Target: NAD(P)H-dependent oxidoreductase subunit E, from Dehalococcoidia bacterium: MERVEMMTTVAVDKADEIVDKYEGKSNALIQILLEIQHEDRWLSKEVLTRVGERLATPLSQIYQIATFYKAFSLAPRGQHMVTACMGR
Starting nanobody, numbered straight along the chain, and the first template (the best design so far): QVQLQESGGGLVQAGGSLRLSCAASGSSLSTYLVGWYRQAPGKQRELVAVIGDERTYYADSVKGRFTISRDNAKNTVYLQMDSLRPEDTAVYYCNALDTSGKIKSYWGQGTQVTVSS

Computed backbone of the complex, before any changes:
């Protein structure tokens, strides 16, 4: 539990850094999500929620795009929710 | 690096059609995530459509009217725009995302689409 909360906080802080890099502009949404995924290997609900808040973009649109990237990338998927981070 | 050149914009009556082209040089677009964005005067640039390997995404406002496609032999991505409306009036920009290694974004200069009522 504590490890999951710490990883979530770190992921959100990193997502904020990436959003800041693009000045919170919604036209960079796909690039922001790709950069976060490249760093974290997946896109958590907490990170997606934060990005939507920062870009003033409806969460439904965020999930539509994140689902699109699911077909090309790591979030949220079994192999990339690697068990080494979750404890078993 | 890739350089992008948009073309195919112009003036068209409502209900009409246009096909935009995004031709690339310097690198093959086959491995890029390619999208069309548009910016109307006084508004933020917004996502219209994206094409990757085999999947496409469309903004709700254009779904069913616009079709994004890729021709790897011509290194070109197209946006077929049908049933055009005055609210589609904007400068349309092509964007290519290089997802190999570090994420890098490339933009074209834009092409004007004007839809008269």
């Amino acid at each position: 539990m504590e490890r999951v909360e710490m990883m979530t906080t770190v992921a959100v802080d990193k997502a904020d850094e990436i959003v800041d890099k693009y000045e919170g502009k919604s036209n960079a949404l796909i690039q922001i999500l790709l950069e976060i995924q490249h760093e974290d290997r997946w896109l958590s609900k907490e990170v997606l929620t934060r990005v939507g808040e920062r870009l003033a973009t409806p969460l439904s649109q965020i999930y539509q795009i994140a689902t699109f990237y699911k077909a090309f990338s790591l979030a949220p998927r079994g192999q990339h929710m690697v068990t080494a981070c979750m404890g078993r | 690096q890739v350089q992008l050149q948009e073309s195919g914009g112009g003036l068209v009556q409502a209900g009409g059609s246009l096909r935009l082209s995004c031709a690339a040089s310097g690198s093959s677009l086959s491995t890029y995530l390619v999208g069309w964005y548009r910016q109307a005067p006084g508004k933020q640039r917004e996502l219209v459509a994206v094409i990757g390997d085999e999947r496409t995404y469309y903004a709700d406002s254009v779904k069913g009217r616009f079709t994004i496609s890729r021709d790897n032999a011509k290194n070109t991505v197209y946006l077929q725009m049908d049933s055009l409306r005055p609210e589609d009036t904007a400068v349309y920009y092509c964007n290519a995302l290089d997802t190999s290694g570090k994420i890098k974004s490339y933009w074209g200069q834009g092409t004007q689409v004007t839809v008269s009522s």
Nothing here was tested at the bench; the structures and every effect on binding are a model's predictions.

The first design makes one edit, D53Y, in CDR2 of the binder. In the template, D53 makes no steady contact with the target. Suppose D53Y were present. Would this nanobody be expected to become a poorer binder of the target?

Prediction: Yes, a far poorer one. The model finds no pose it trusts for Y53, so there are no new contacts to read. The old contacts don't explain the drop either, since D53 had none; perhaps a bulky ring is hard to fit here. D53 stays in the template.

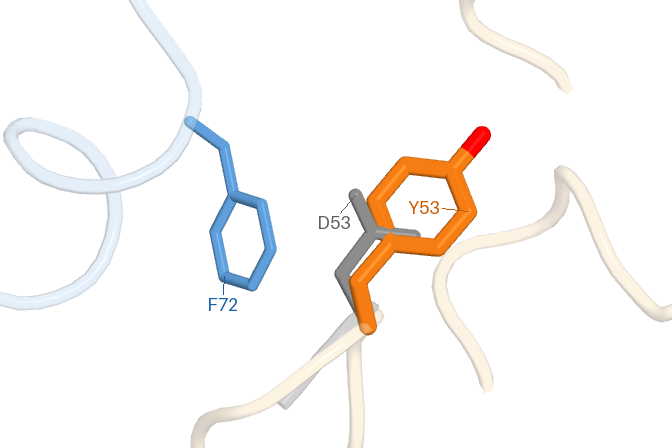
D53Y is laid onto the earlier design's pose, with the old side chain in gray, the new one in orange and the target's F72 in blue. Only one of the repeated predictions is pictured each time, with dashes for its possible hydrogen bonds; only those that persist from model to model count as bonds in the text.

The next design carries G101Y, in CDR3. G101 has no side chain to offer, and it only grazes the target's H38. Is G101Y predicted to impair binding of this nanobody to the target?

Prediction: No, it improves binding. Yet Y101 itself shows no steady contact with the target. The recorded gain is elsewhere: the side chain of the binder's Y37, in the framework, now hydrogen-bonds to the backbone of the target's N27. Whether that accounts for the improvement is unclear from the contacts. G101Y is carried forward, and the template now has Y101.

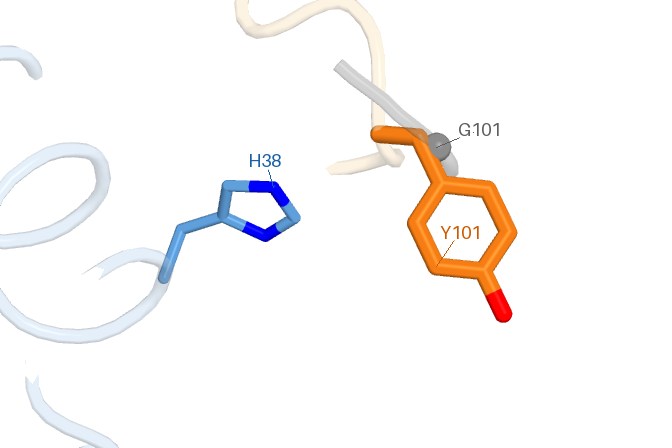
This close-up shows G101Y near the target's H38.

Three edits come together in this design: Y32D and L33I in CDR1, and D53R in CDR2. In the template, Y32 and D53 have no steady contact, while L33 packs against the target's I30, F68 and Y69. Does the trio leave predicted binding unchanged?

Prediction: No, binding goes down, and by a lot. None of the three new side chains is placed with confidence. L33I swaps one greasy side chain for another of different shape, Y32D removes a ring and adds a negative charge, and D53R reverses a charge. Any of them could be responsible, and this design can't separate them. The template is kept.

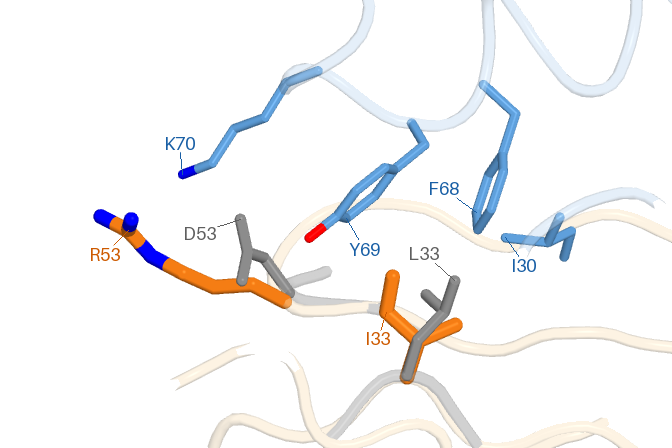
L33I and D53R are laid onto the earlier design's pose, beside the target's I30, F68, Y69 and K70.

Now a single edit at a CDR1 position that does touch the target: L33F. The leucine packs on I30, F68 and Y69, a largely greasy patch. Choose one label for the predicted effect of L33F: beneficial, detrimental, or neutral.

Prediction: Detrimental, strongly so. The model offers no dependable pose for F33. Phenylalanine is also greasy, so polarity is not the obvious problem; its larger, flat ring may simply not fit where leucine does. L33 remains in the template.

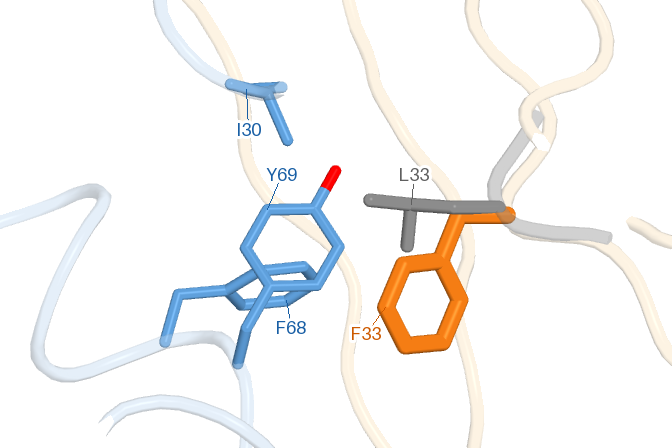
This close-up shows L33F with the target's I30, F68 and Y69.

The following design has Y57N, in CDR2. The side chain of Y57 hydrogen-bonds to the target's Q61, and its ring packs on Q64, I65 and F68. Suppose Y57N were present. Would this nanobody be expected to become a poorer binder of the target?

Prediction: Yes, a poorer one, though the fall is not among the largest. N57 still packs on F68, and its side chain hydrogen-bonds to the backbone of Q64, but the contacts with Q61 and I65 are gone. Y37 also loses its hydrogen bond to N27. The likely reason is that asparagine, smaller and without a ring, covers less of the target. The template keeps Y57.

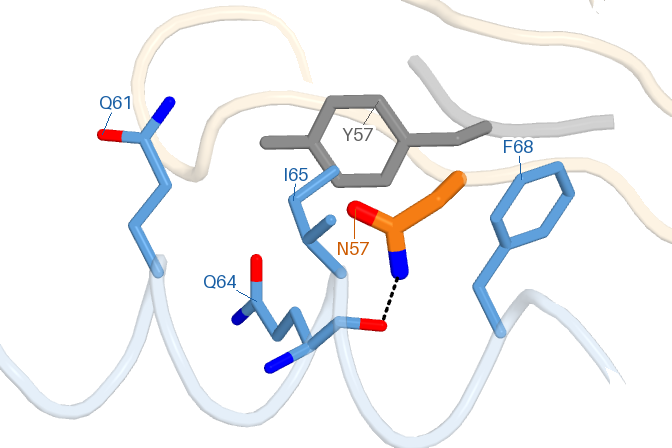
This close-up shows Y57N with the target's Q61, Q64, I65 and F68.

This design combines three CDR2 edits: D53N, R55M and T56P. R55 packs on the target's F68 and K70, T56 makes only slight contact with F68, and D53 has no steady contact. Is the combination predicted to impair binding of this nanobody to the target?

Prediction: Yes, binding is badly impaired. No trustworthy pose emerges for any of the new residues. D53N and R55M each remove a charge, while T56P puts a rigid proline in the loop, which may disturb its shape. The blame can't be divided among them. All three edits are dropped.

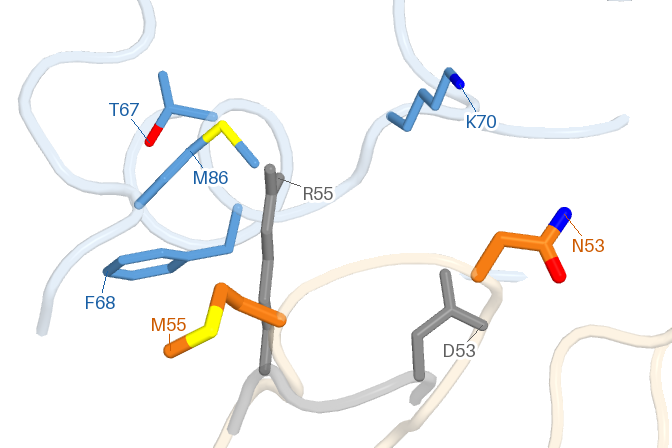
This close-up shows R55M and D53N near the target's T67, F68, K70 and M86.

G52Y comes next, also in CDR2. G52 comes no closer than a light touch on the target's F68. Does G52Y leave predicted binding unchanged?

Prediction: Yes, about unchanged. Y52 does pack on F68 and Y69, and I103 of the binder picks up packing on H38. Against that, L33 loses its contact with F68, and the binder's R55 now sits close to K70, a residue of like charge. Gains and losses may roughly cancel. The template is not updated, so G52 stays.

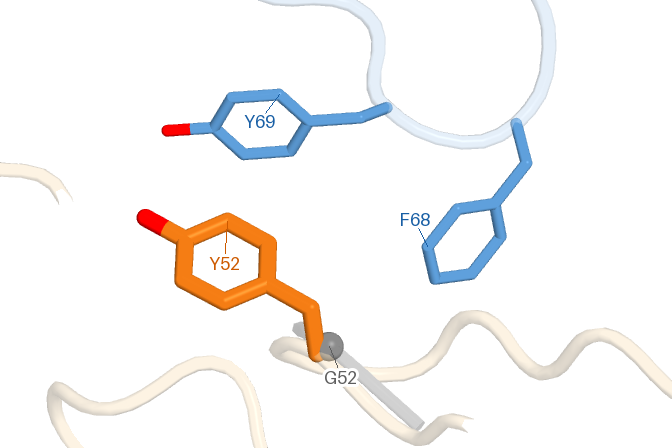
This close-up shows G52Y with the target's F68 and Y69.

The next edit returns to position 53 in CDR2: D53W. The aspartate there still has no steady contact with the target. Choose one label for the predicted effect of D53W: beneficial, detrimental, or neutral.

Prediction: Detrimental, strongly so. W53 has no pose the model can stand behind. As with D53Y, the contacts don't show why, but both edits replace a small acid with a large aromatic side chain, and the site may not have room for one. D53 is retained.

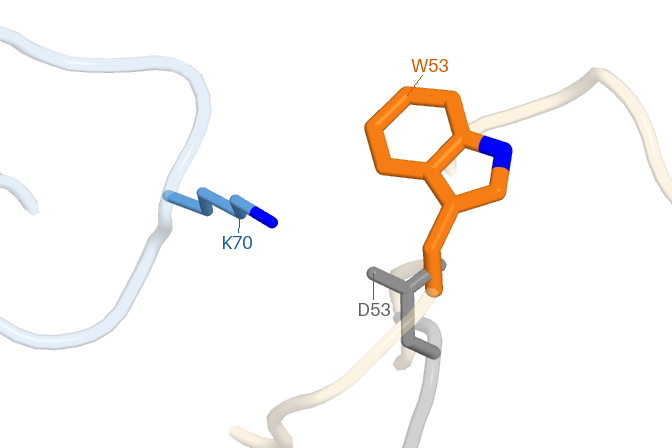
This close-up shows D53W near the target's K70.

Now T56M, in CDR2. T56 brushes the target's F68 and does little else. Suppose T56M were present. Would this nanobody be expected to become a poorer binder of the target?

Prediction: No, about as good as before. M56 also makes only light contact with F68, despite being longer and greasier. Y37 loses its hydrogen bond to the backbone of N27, with no visible cost overall. A side chain that meets so little of the target probably has little influence on binding. The template keeps T56.

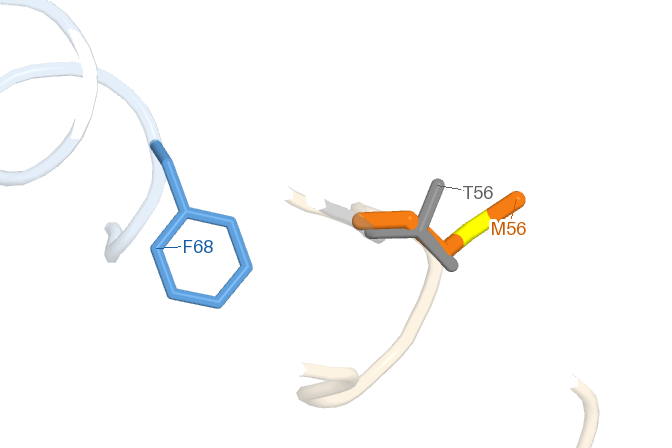
This close-up shows T56M beside the target's F68.

One position earlier in CDR2, this design makes the edit R55Y. R55 packs on F68 and K70 of the target. Is R55Y predicted to impair binding of this nanobody to the target?

Prediction: Yes, binding is badly impaired. Y55 is given no reliable pose. The edit takes a positive charge away from the neighborhood of K70, which might have been expected to help, so charge alone does not account for this result, and the contacts leave it unexplained. R55 stays.

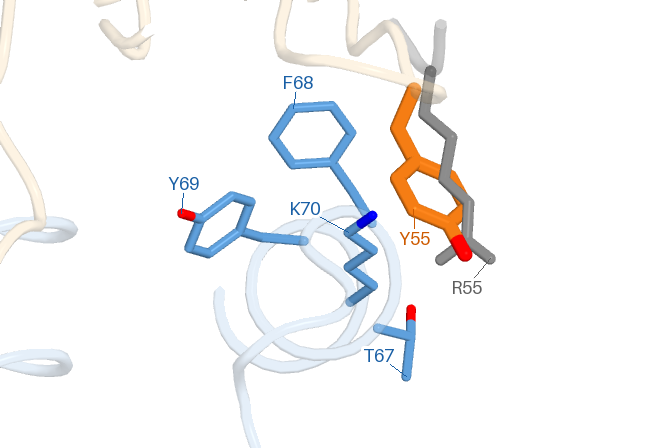
R55Y is laid onto the earlier design's pose, with the target's T67, F68, Y69 and K70.

Here three edits arrive at once: R55E and T56M in CDR2, and K102P in CDR3. In the template R55 packs on F68 and K70, T56 lightly touches F68, and K102 has no steady contact. Does this set leave predicted binding unchanged?

Prediction: No, binding goes up. E55 still packs on F68 and K70, and its side chain adds a hydrogen bond to the backbone of K70. M56 touches F68 only lightly, P102 makes no steady contact, and Y101 now packs on H38. A negative side chain beside the positive K70 is a plausible help. T56M was about neutral alone, but R55E and K102P were not tried singly, so credit stays with the set. All three edits are carried forward.

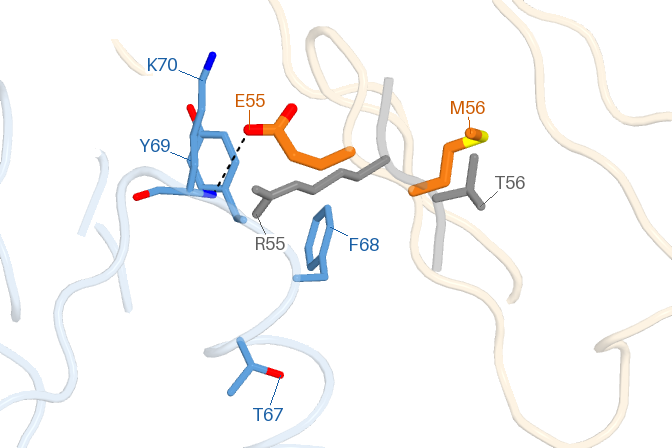
This close-up shows R55E and T56M with the target's T67, F68, Y69 and K70.

With E55 now in the template, the next design replaces it by E55I. The glutamate packs on F68 and K70, and hydrogen-bonds through its side chain to the backbone of K70. Choose one label for the predicted effect of E55I: beneficial, detrimental, or neutral.

Prediction: Detrimental, strongly so. I55 keeps the packing on F68 but loses both contacts with K70. In CDR3, L97 also loses its packing on the target's L34. Isoleucine has neither the charge nor the polar group to answer a lysine, which probably contributes. E55 remains.

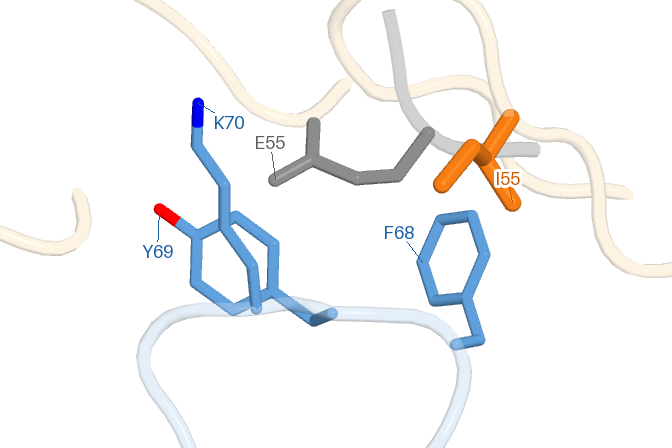
This close-up shows E55I with the target's F68, Y69 and K70.

This design makes three edits: D53R and E55R in CDR2, and Y101P in CDR3. D53 has no steady contact; E55 packs on F68 and K70 and hydrogen-bonds to the backbone of K70; Y101 packs on H38. Suppose all three were present. Would this nanobody be expected to become a poorer binder of the target?

Prediction: Yes, a far poorer one. The model cannot settle the new residues into a confident pose. The edits swap two negative charges for positive ones, one of them at the site facing K70, and also remove the ring that meets H38. Either change could hurt, but the design doesn't say which does. The template is unchanged.

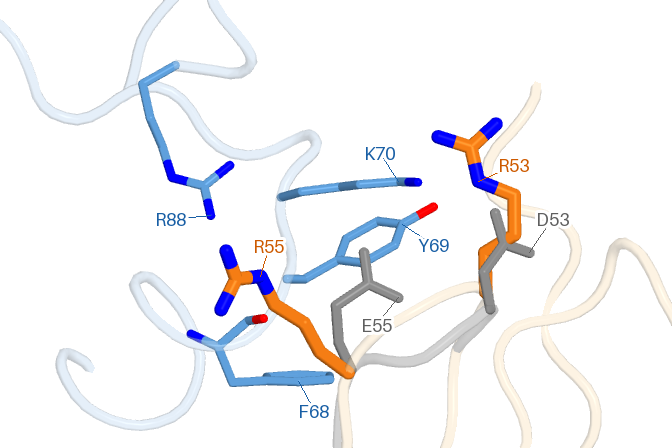
E55R and D53R are laid onto the earlier design's pose, with the target's F68, Y69, K70 and R88.

Another triple follows: M56T in CDR2, with Y101G and I103L in CDR3. M56 only skims F68, and Y101 packs on H38. I103 packs on Q31, L34 and E35, and its backbone hydrogen-bonds to Q31. Is the triple predicted to impair binding of this nanobody to the target?

Prediction: Yes, binding is badly impaired. No confident pose is available for the three new residues. Y101G discards the whole ring that meets H38, a likely loss, while I103L changes the shape of a greasy side chain at a busy contact point. Their shares can't be told apart. M56, Y101 and I103 all stay.

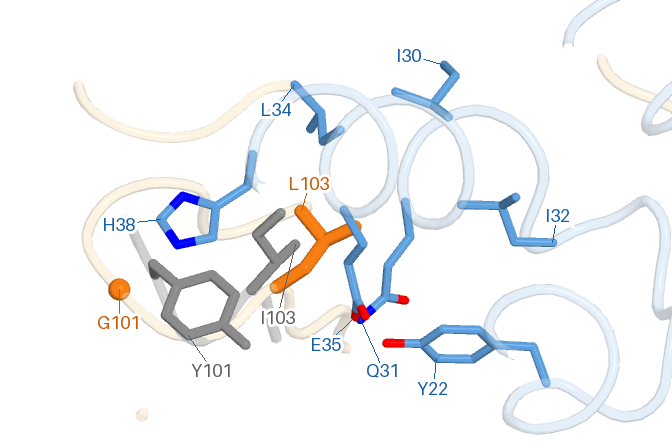
I103L and Y101G are laid onto the earlier design's pose, with target residues including Q31, L34, E35 and H38.

A much smaller edit comes next in CDR3: Y101F, which removes only a hydroxyl group. Y101 packs on the target's H38. Does Y101F leave predicted binding unchanged?

Prediction: Yes, about unchanged. F101 packs on H38 just as the tyrosine did. The aromatic ring, common to both, is probably what matters in this contact, and the hydroxyl appears dispensable. With no gain to bank, the template keeps Y101.

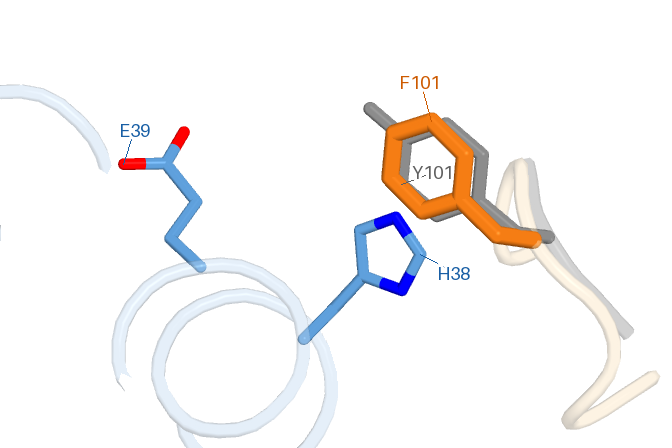
This close-up shows Y101F with the target's H38 and E39.

The next design makes the edit I103Y, in CDR3. I103 packs on the target's Q31, L34 and E35, and its backbone hydrogen-bonds to Q31. Choose one label for the predicted effect of I103Y: beneficial, detrimental, or neutral.

Prediction: Beneficial. Y103 keeps the backbone hydrogen bond to Q31 and the packing on L34 and E35. It adds packing on H38 and a hydrogen bond to that residue. Nearby, S105 gains a hydrogen bond to Q31, while T99 stops packing on L34. Tyrosine probably suits this spot because it pairs a broad ring with a polar group, where the target mixes greasy and polar residues. I103Y is carried forward.

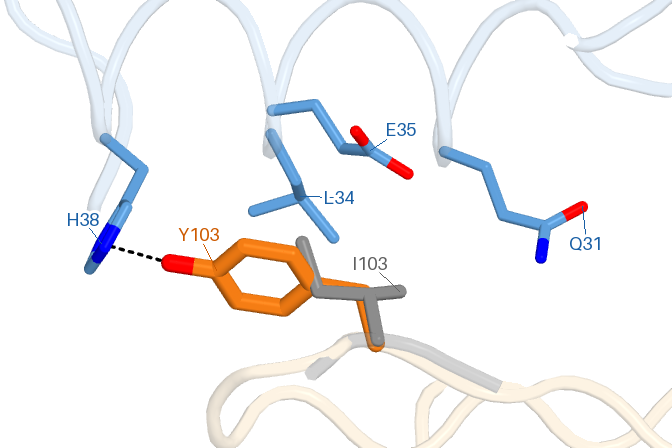
This close-up shows I103Y with the target's Q31, L34, E35 and H38.

That was the last design, and its result is the best of all: the starting nanobody plus R55E, T56M, G101Y, K102P and I103Y. It is predicted to bind far better than the start, in a pose the model holds with confidence.

Best design: QVQLQESGGGLVQAGGSLRLSCAASGSSLSTYLVGWYRQAPGKQRELVAVIGDEEMYYADSVKGRFTISRDNAKNTVYLQMDSLRPEDTAVYYCNALDTSYPYKSYWGQGTQVTVSS

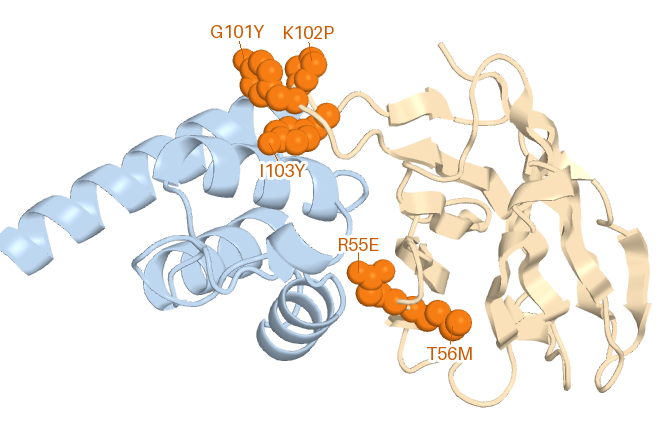
The whole complex shows the target in pale blue and the binder in pale orange, with the side chains that differ from the start as orange spheres.

What, then, do the predictions favor in a binder of this target? The surface to cover is a greasy strip, I30, L34, I65 and F68, edged by polar or charged residues: Q31, E35, H38, Q61, Q64 and K70. In the best design, V50 and L97 meet the strip with greasy side chains, though neither was varied.

At position 57, the predictions favor a tyrosine, which packs on Q64, I65 and F68 and also hydrogen-bonds to Q61; the smaller asparagine does worse. At position 103 they favor tyrosine over isoleucine, for a ring and a polar group that both meet H38. At 101, an aromatic side chain is preferred to glycine, and Y and F serve about equally.

Position 55 faces K70 and F68. Glutamate is favored once in place, since isoleucine there is far worse. Its advantage over arginine is less certain, because R55E arrived with two other edits. Tyrosine also fails in the arginine template, so this is a site to change with care.

Some positions are best left alone. L33 does not tolerate phenylalanine, and isoleucine failed there only in company. D53 touches nothing steadily, yet Y and W are each far worse, and N and R appear only in failed combinations. A residue without contacts is therefore not automatically free to change. By contrast, G52Y and T56M alone make little difference, so new contact at such places need not bring a gain. K102P was never tested by itself, and its value remains open.